# Shaping a minibinder against FlgA

A phenylalanine on one of its strands is the most distinctive residue of this site on FlgA, a flagellar basal body P-ring formation protein from Pseudomonadota. The sequence used here may be a single domain of the protein.

Target sequence: MRAPAVPVGAATVVTMPVAKGPPVIKRGDPVLIEAASDGFQISREGIAMGDAAVGARLLVKVGDTRTPVQAIAIADGRATLPGWGQ

Starting design, an 81-residue minibinder: QFIFKDLRKGVPLIVEIIGHSDDYMEFTFKDKKTKKIYYYIEVNKNGEIVRLESFNEDEEDRKAIRKFIKKIVEFIREIQQ

The two are predicted to dock like this:
């Protein structure tokens, strides 16, 4: 009859694996997927399908494509492709 | 819509894909503001230029496109999957 309510905190677990800061891209945001190299940039706009902090992966819906593109957030509203950067 | 930018000049070009297959891609580079077509480019499966028709006098854009065409095609193909 002392029924202890075990105070298990609500699991407000941040599902982001990166603890480097708050999300810079949120689901539904326009996202610019870009690649840059010595002297040029090419980019494509899409819509974020999830939240991402810098360095985190997210899926981006790009216009006519059937399959969402996996990208990595690099800044507010900006992402790149995995493996790009060299 | 893909955007190409020669970073020295800051003038963006719209890259419009007008045909593609596993073996081949053809596309144009257009001035974003005026919509004037500057280049028509056809590449093979290896990203090598098969045809380049230039309607633009800007040699620096042509040099950048030729220098970076394989990376441009790789980016487009990864997105267009």
């Amino acid at each position: 009859m002392r029924a202890p309510a075990v105070p298990v905190g609500a699991a407000t677990v941040v599902t982001m694996p990166v603890a480097k800061g708050p999300p810079v891209i949120k689901r539904g945001d326009p996202v610019l997927i870009e690649a840059a190299s010595d002297g040029f940039q090419i980019s494509r706009e899409g819509i974020a399908m999830g939240d991402a902090a810098v360095g985190a992966r997210l899926l981006v819906k790009v216009g006519d494509t059937r399959t969402p593109v996996q990208a990595i957030a690099i800044a507010d509203g900006r992402a790149t492709l995995p493996g790009w950067g060299q | 819509q893909f955007i190409f930018k020669d970073l020295r000049k800051g003038v963006p070009l719209i890259v419009e894909i007008i045909g593609h297959s596993d073996d081949y891609m053809e596309f144009t580079f257009k001035d974003k503001k005026t919509k004037k077509i500057y280049y028509y480019i056809e590449v093979n499966k290896n990203g090598e230029i098969v045809r380049l028709e230039s309607f633009n006098e800007d040699e620096e854009d042509r040099k950048a496109i030729r220098k970076f065409i394989k990376k441009i095609v790789e980016f487009i193909r990864e997105i267009q999957q």

No experiment stands behind these structures or binding outcomes; all are computed.

That phenylalanine is the target's Phe40. The binder's first strand and the following loop pair with the target backbone at Gly39, Gln41 and Ser43. Its helix covers target Phe40 and Ile42 and continues toward Leu81 and Trp84. Each step makes replacements in the running best binder and is compared with it.

## The loop after the first strand

Q: How does predicted binding shift, if at all, on changing leucine 7 to phenylalanine?

A: It shifts sharply downward. Binder Leu7 makes a backbone hydrogen bond with target Gly39 and rests against Gly39, Phe40 and Gln41. The variant yields no reliable pose, so its contacts are unknown, though the ring may be too bulky here.

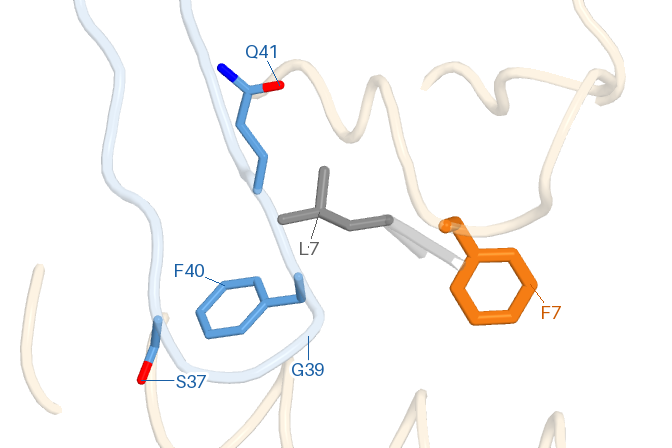
Leucine 7 to phenylalanine, overlaid on the earlier pose near target Gly39, Phe40 and Gln41, with the old side chain gray, the new one orange and target residues blue. These views use one predicted model apiece and draw its polar contacts as dashes; the description keeps to bonds found in a majority of the models.

Q: Does arginine 8 to glycine raise predicted binding?

A: It doesn't; binding is about flat. Binder Arg8 has no lasting contact to give up, and glycine only grazes target Gly39. Binder Ile79 loses touch with target Ile33 at no evident cost. The starting design remains the running best.

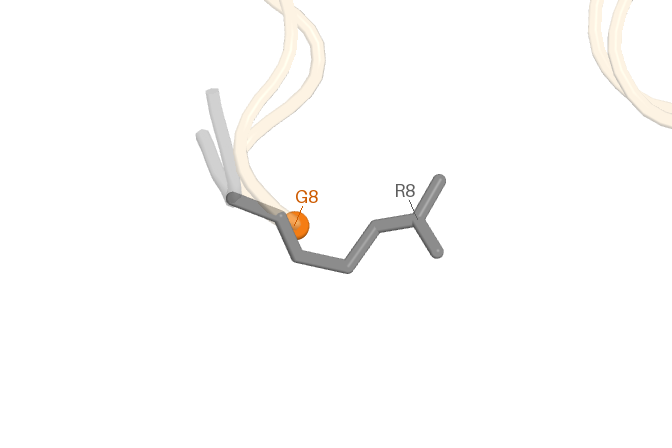
Arginine 8 to glycine, with no target residue near enough to draw.

## The helix and its surroundings

Q: Does phenylalanine 68 to tryptophan compromise predicted binding?

A: No, it strengthens it, and this becomes the running best. Binder Phe68 lies against target Asp38, Gly39 and Phe40. Tryptophan still covers Gly39 and Phe40 and adds a hydrogen bond to the Asp38 backbone. Its ring NH, which phenylalanine lacks, probably explains the gain.

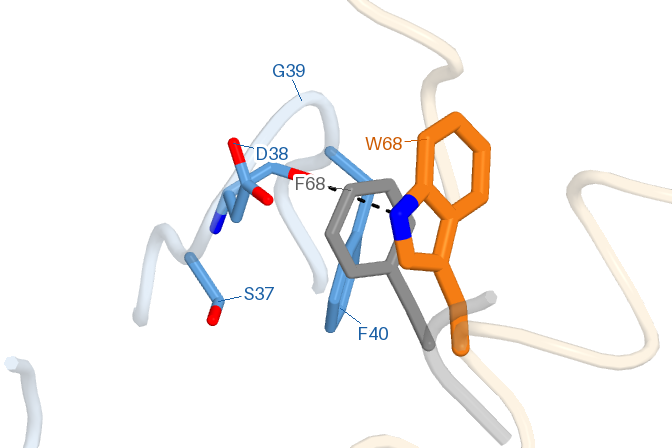
Phenylalanine 68 to tryptophan, beside target Asp38, Gly39 and Phe40.

Q: Do tryptophan 68 to methionine and lysine 71 to glutamine together raise, lower or preserve predicted binding?

A: They lower it. Binder Met68 still reaches target Phe40 but loses Gly39 and the bond to Asp38. Like the lysine, binder Gln71 hydrogen-bonds to target Ser37 and touches Phe40, but it misses Trp84. Either loss could matter.

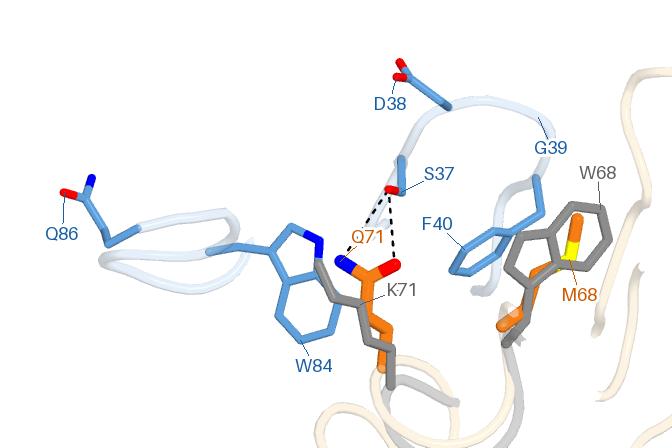
Tryptophan 68 to methionine and lysine 71 to glutamine, near target Ser37, Asp38, Phe40 and Trp84.

Q: Should I prioritize phenylalanine 55 to tyrosine?

A: There is no particular reason to; predicted binding is essentially unchanged. This binder loop position makes no steady contact with either ring, so the added hydroxyl appears to find no partner on the target.

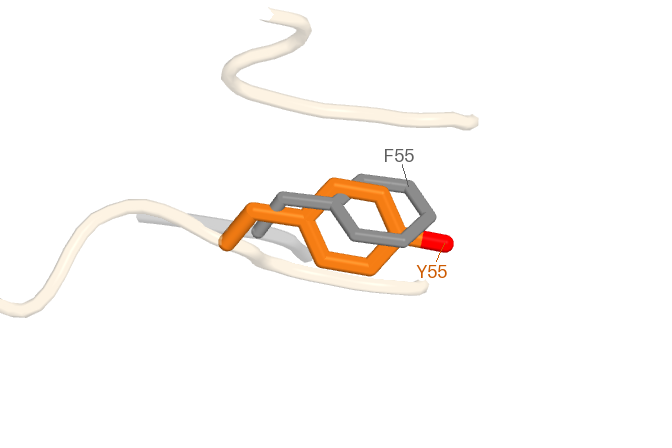
Phenylalanine 55 to tyrosine, with no target residue close enough to show.

Q: Would tryptophan 68 to asparagine with phenylalanine 75 to histidine make the binder better?

A: Probably not; the prediction looks far worse. Binder Asn68 keeps only target Phe40. Binder Phe75 spans target Ile33, Ala35, Ile42, Ser43, Arg44, Leu81 and Trp84, whereas histidine retains just Ala35, Ile42 and Trp84. Binder Ile72 and Ile79 also lose contacts. Smaller, more polar side chains seem ill suited to this greasy surface, though the blame cannot be divided.

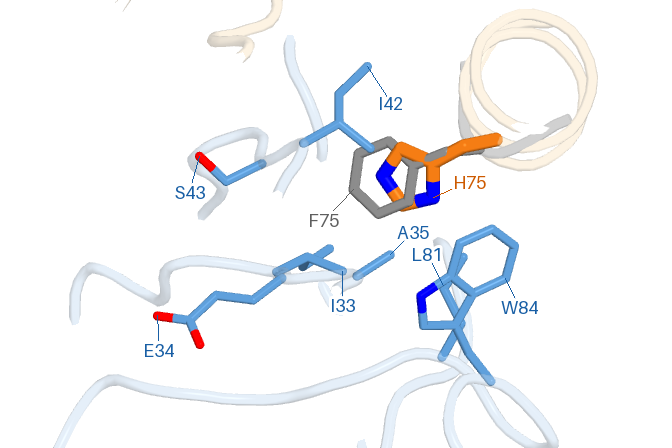
Phenylalanine 75 to histidine, among target Ile33, Ala35, Ile42, Leu81 and Trp84.

Q: How does predicted binding shift with lysine 71 to methionine and glutamine 80 to histidine?

A: It hardly shifts. Binder Met71 lies against target Ser37 and Phe40, giving up the Ser37 hydrogen bond and the Trp84 contact. Binder position 80 only brushes target Thr65 either way. The lysine's bond therefore looks dispensable, but the pair is not kept.

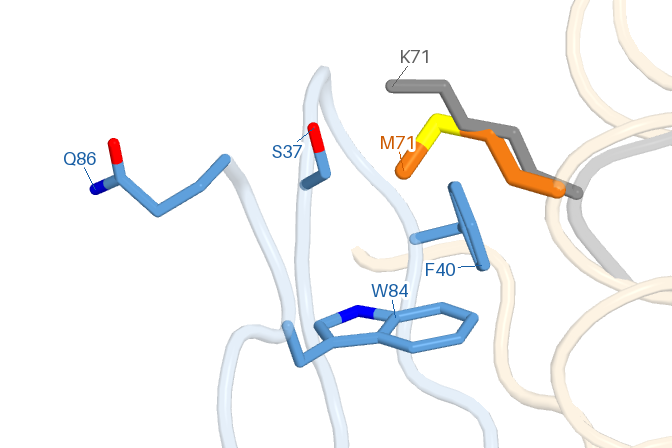
Lysine 71 to methionine, near target Ser37, Phe40 and Trp84.

Q: Does isoleucine 72 to tryptophan raise predicted binding?

A: It doesn't; it lowers it. Binder Ile72 touches target Phe40 and Ile42, while tryptophan reaches only Ile42. Binder Trp68 also loses its hold on target Asp38, Gly39 and Phe40, although binder Asp6 and Ala64 now meet Phe40. The large ring seems to disrupt its neighbor's fit.

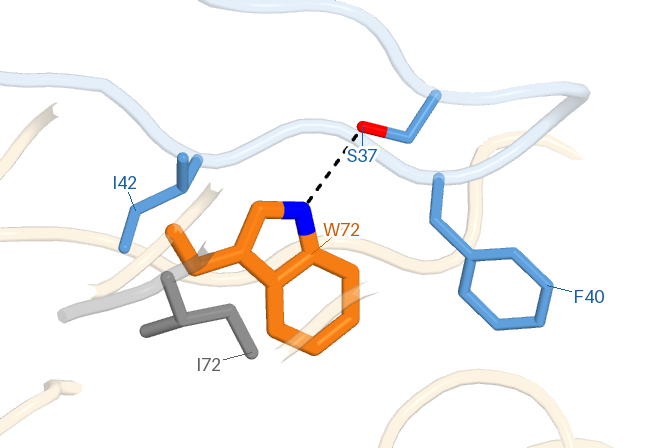
Isoleucine 72 to tryptophan, beside target Phe40 and Ile42.

## The edges of the interface

Q: Do glutamine 1 to aspartate and leucine 7 to proline compromise predicted binding?

A: Yes, it is compromised. Binder Asp1 gains a backbone hydrogen bond to target Arg44, which the glutamine only skims. Proline has no backbone NH, however, and binder position 7 loses its bond to target Gly39 and its contact with Phe40. The bond from binder Lys71 to target Ser37 also goes. Proline is a plausible cause, but it is not tested alone.

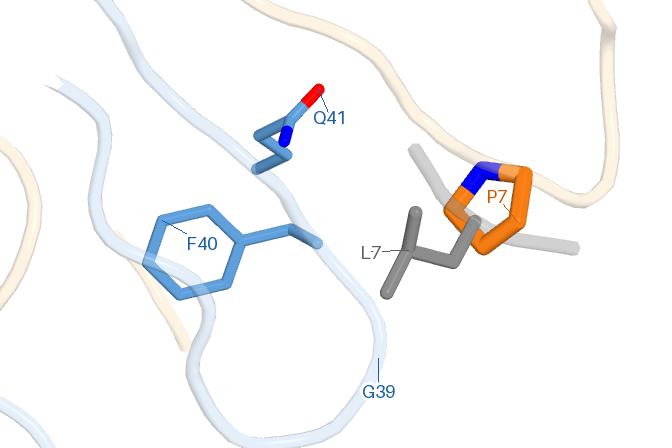
Leucine 7 to proline, near target Gly39, Phe40 and Gln41.

Q: Do glutamate 74 to arginine and glutamate 78 to glutamine raise, lower or preserve predicted binding?

A: They raise it, and both enter the running best. Binder Glu74 scarcely reaches target Trp84, whereas arginine lies against it and hydrogen-bonds to the Gly83 backbone. Binder Gln78 keeps the glutamate's contact with target Leu81 and adds hydrogen bonds to Trp84 and the Pro82 backbone. Both new side chains can donate to backbone carbonyls, as glutamate cannot, which may explain their joint gain.

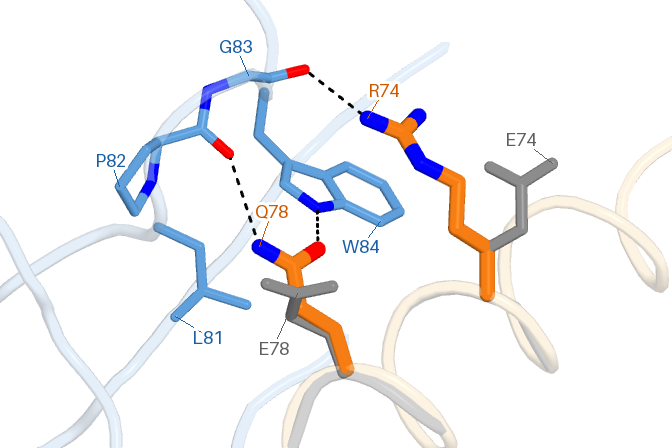
Glutamate 74 to arginine and glutamate 78 to glutamine, along target Leu81, Pro82, Gly83 and Trp84.

## Around target Ile42 and Arg44

Q: Should I prioritize phenylalanine 2 to tyrosine with isoleucine 72 to leucine?

A: Not especially; predicted binding is about the same, and neither is adopted here. Binder Tyr2 meets target Ile42 and Arg44 as phenylalanine does, and binder Leu72 still touches target Phe40 and Ile42. Binder Ile76 picks up target Ile42, without evident benefit.

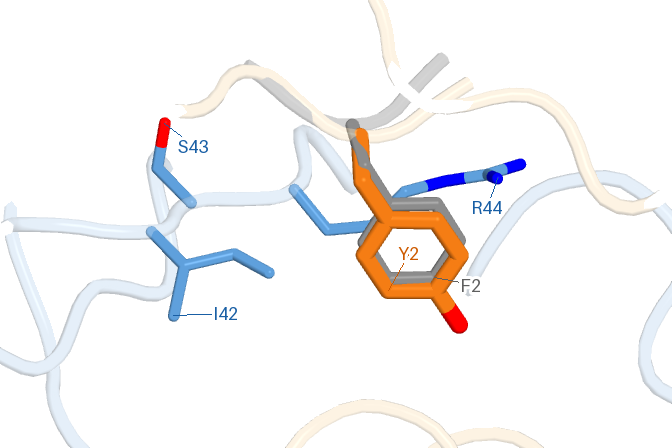
Phenylalanine 2 to tyrosine, beside target Ile42, Ser43 and Arg44.

Q: Would phenylalanine 2 to tyrosine with lysine 67 to arginine make the binder better?

A: Probably, yes; predicted binding improves, and both join the running best. Binder Tyr2 again keeps the same partners, and binder position 67, in the helix, has no steady target contact before or after. The contacts do not explain the gain, and neither replacement can be credited alone.

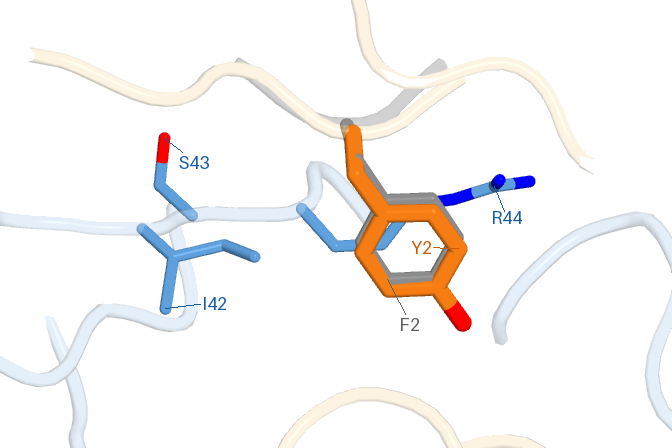
Phenylalanine 2 to tyrosine, shown with target Ile42, Ser43 and Arg44.

Q: How does predicted binding shift with isoleucine 79 to methionine?

A: It drops steeply. Binder Ile79 nestles among target Arg44, Val62, Val69 and Leu81. Methionine keeps these and adds Ile33, but binder Gln78 loses target Leu81 and its bond to Pro82, while binder Phe75 trades target Glu34 for Arg44. The longer chain may nudge the helix out of its fit.

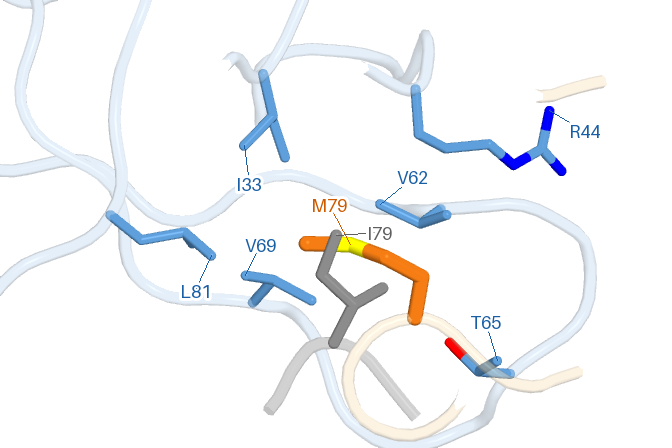
Isoleucine 79 to methionine, among target Ile33, Arg44, Val62, Val69 and Leu81.

Q: Does isoleucine 72 to valine raise predicted binding?

A: It doesn't; binding stays about level. Binder Val72 is smaller but still touches target Phe40 and Ile42, so a modest aliphatic side chain appears sufficient. The running best keeps isoleucine.

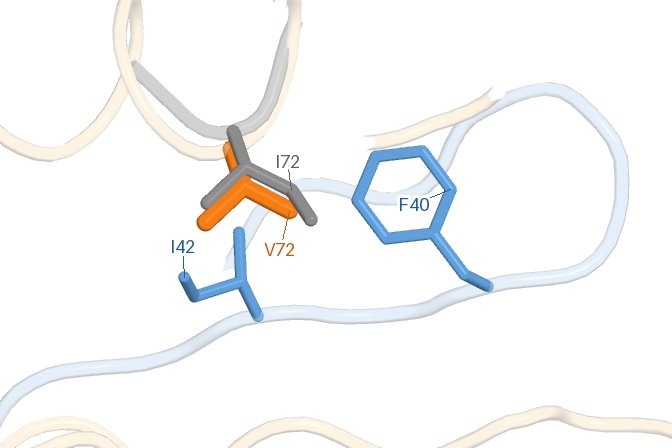
Isoleucine 72 to valine, beside target Phe40 and Ile42.

Q: Does alanine 64 to threonine with isoleucine 72 to valine compromise predicted binding?

A: Yes, it weakens it. Binder Val72 keeps its contacts and is neutral alone, which points to Thr64 or the combination. Binder position 64 has no steady target contact either way, so the contacts offer no explanation. Threonine's poorer fit to helices is one possibility.

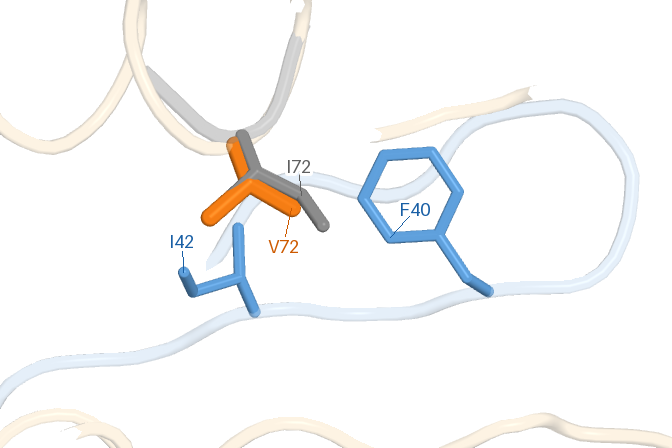
Isoleucine 72 to valine, shown with target Phe40 and Ile42.

## The binder's strands and helix

Q: Does glutamine 1 to threonine raise, lower or preserve predicted binding?

A: It lowers it. Binder Gln1 only skims target Ser43 and Arg44, and threonine only skims Arg44. So faint a difference leaves the decline unexplained.

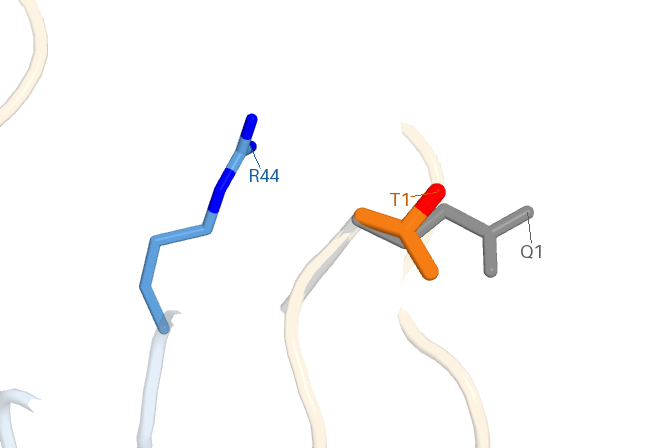
Glutamine 1 to threonine, near target Arg44.

Q: Should I prioritize threonine 28 to isoleucine with glutamate 59 to histidine?

A: Nothing argues for it; predicted binding barely moves. These positions, in the binder's third strand and its helix, make no lasting target contact before or after. The pair is set aside.

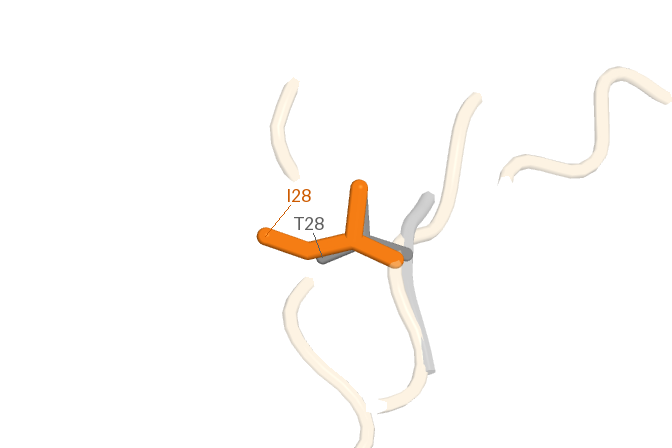
Threonine 28 to isoleucine, with no target residue within drawing range.

Q: Would leucine 7 to histidine with phenylalanine 75 to leucine make the binder better?

A: Probably not; predicted binding looks much worse. Binder His7 preserves the leucine's backbone bond and its contacts with target Gly39 and Phe40. Binder Leu75 keeps target Ala35, Ile42, Leu81 and Trp84 but loses Ile33, Glu34 and Ser43, and binder Ile79 loses target Arg44. Leucine may underfill the ring's space, though the histidine could also contribute.

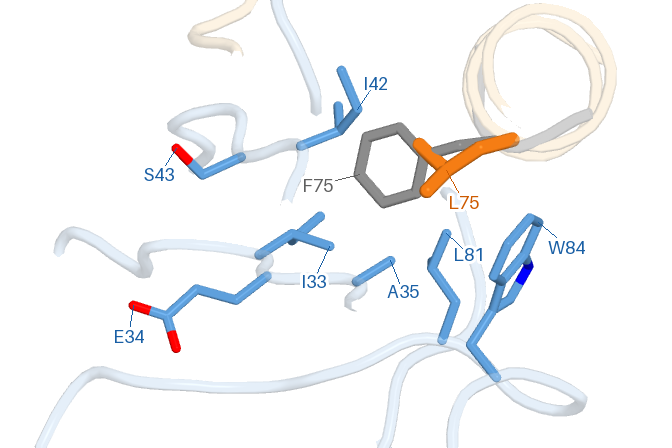
Phenylalanine 75 to leucine, among target Ile33, Glu34, Ala35, Ile42, Ser43, Leu81 and Trp84.

Q: How does predicted binding shift with aspartate 6 to leucine and isoleucine 72 to valine?

A: It falls a long way. Binder Val72 again keeps its partners, so suspicion rests on Leu6 or the combination. Binder Asp6 grazes target Gly39, and leucine grazes Gly39 and Phe40, which does not account for the drop. The aspartate may help shape the turn out of the strand.

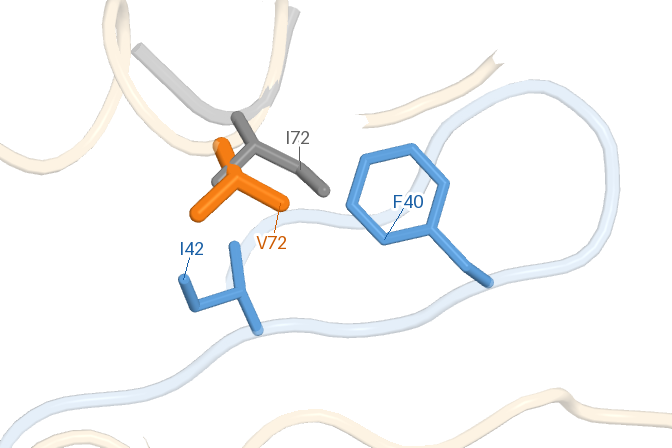
Isoleucine 72 to valine, next to target Phe40 and Ile42.

## What this target wants

The best design overall carries phenylalanine 2 to tyrosine, lysine 67 to arginine, phenylalanine 68 to tryptophan, glutamate 74 to arginine and glutamate 78 to glutamine. It is predicted to bind far better than the start, with a confidently modelled interface.

Final design: QYIFKDLRKGVPLIVEIIGHSDDYMEFTFKDKKTKKIYYYIEVNKNGEIVRLESFNEDEEDRKAIRRWIKKIVRFIRQIQQ

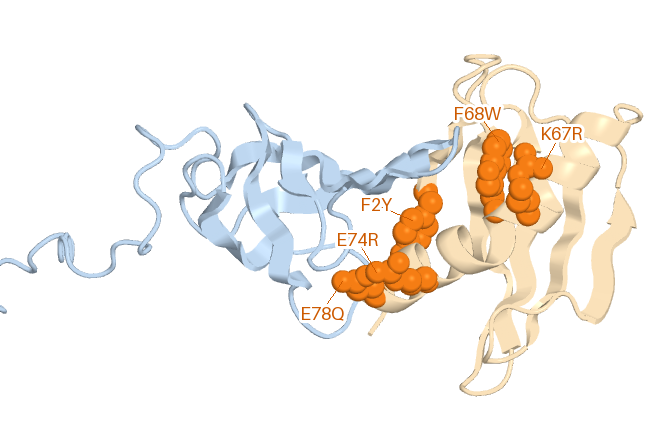
The whole final complex, with the target pale blue, the binder pale orange and side chains that differ from the start as orange spheres.

The predictions favor a binder whose Ile3, Lys5 and Leu7 pair through their backbones with target Ser43, Gln41 and Gly39. Around target Phe40, they favor binder Phe4 and Leu7, a tryptophan at 68 that bonds to the target's Asp38 backbone, and isoleucine, leucine or valine at 72. Binder Lys71 forms a modelled salt bridge with target Asp38, although methionine seems tolerated there.

Farther along the helix, they favor binder Phe75 across the target's hydrophobic patch and Ile79 against target Val62, Val69 and Leu81. Hydrogen-bond donors at binder positions 74 and 78 suit the target loop from Pro82 to Trp84. Binder Tyr2 and Arg67 are favored as a pair, for unclear reasons.

The predictions discourage phenylalanine at binder position 7, tryptophan at 72, methionine at 79 and threonine at 1. On evidence from paired replacements, they also discourage proline or histidine at 7, smaller side chains at 68 or 75, leucine at 6 and threonine at 64.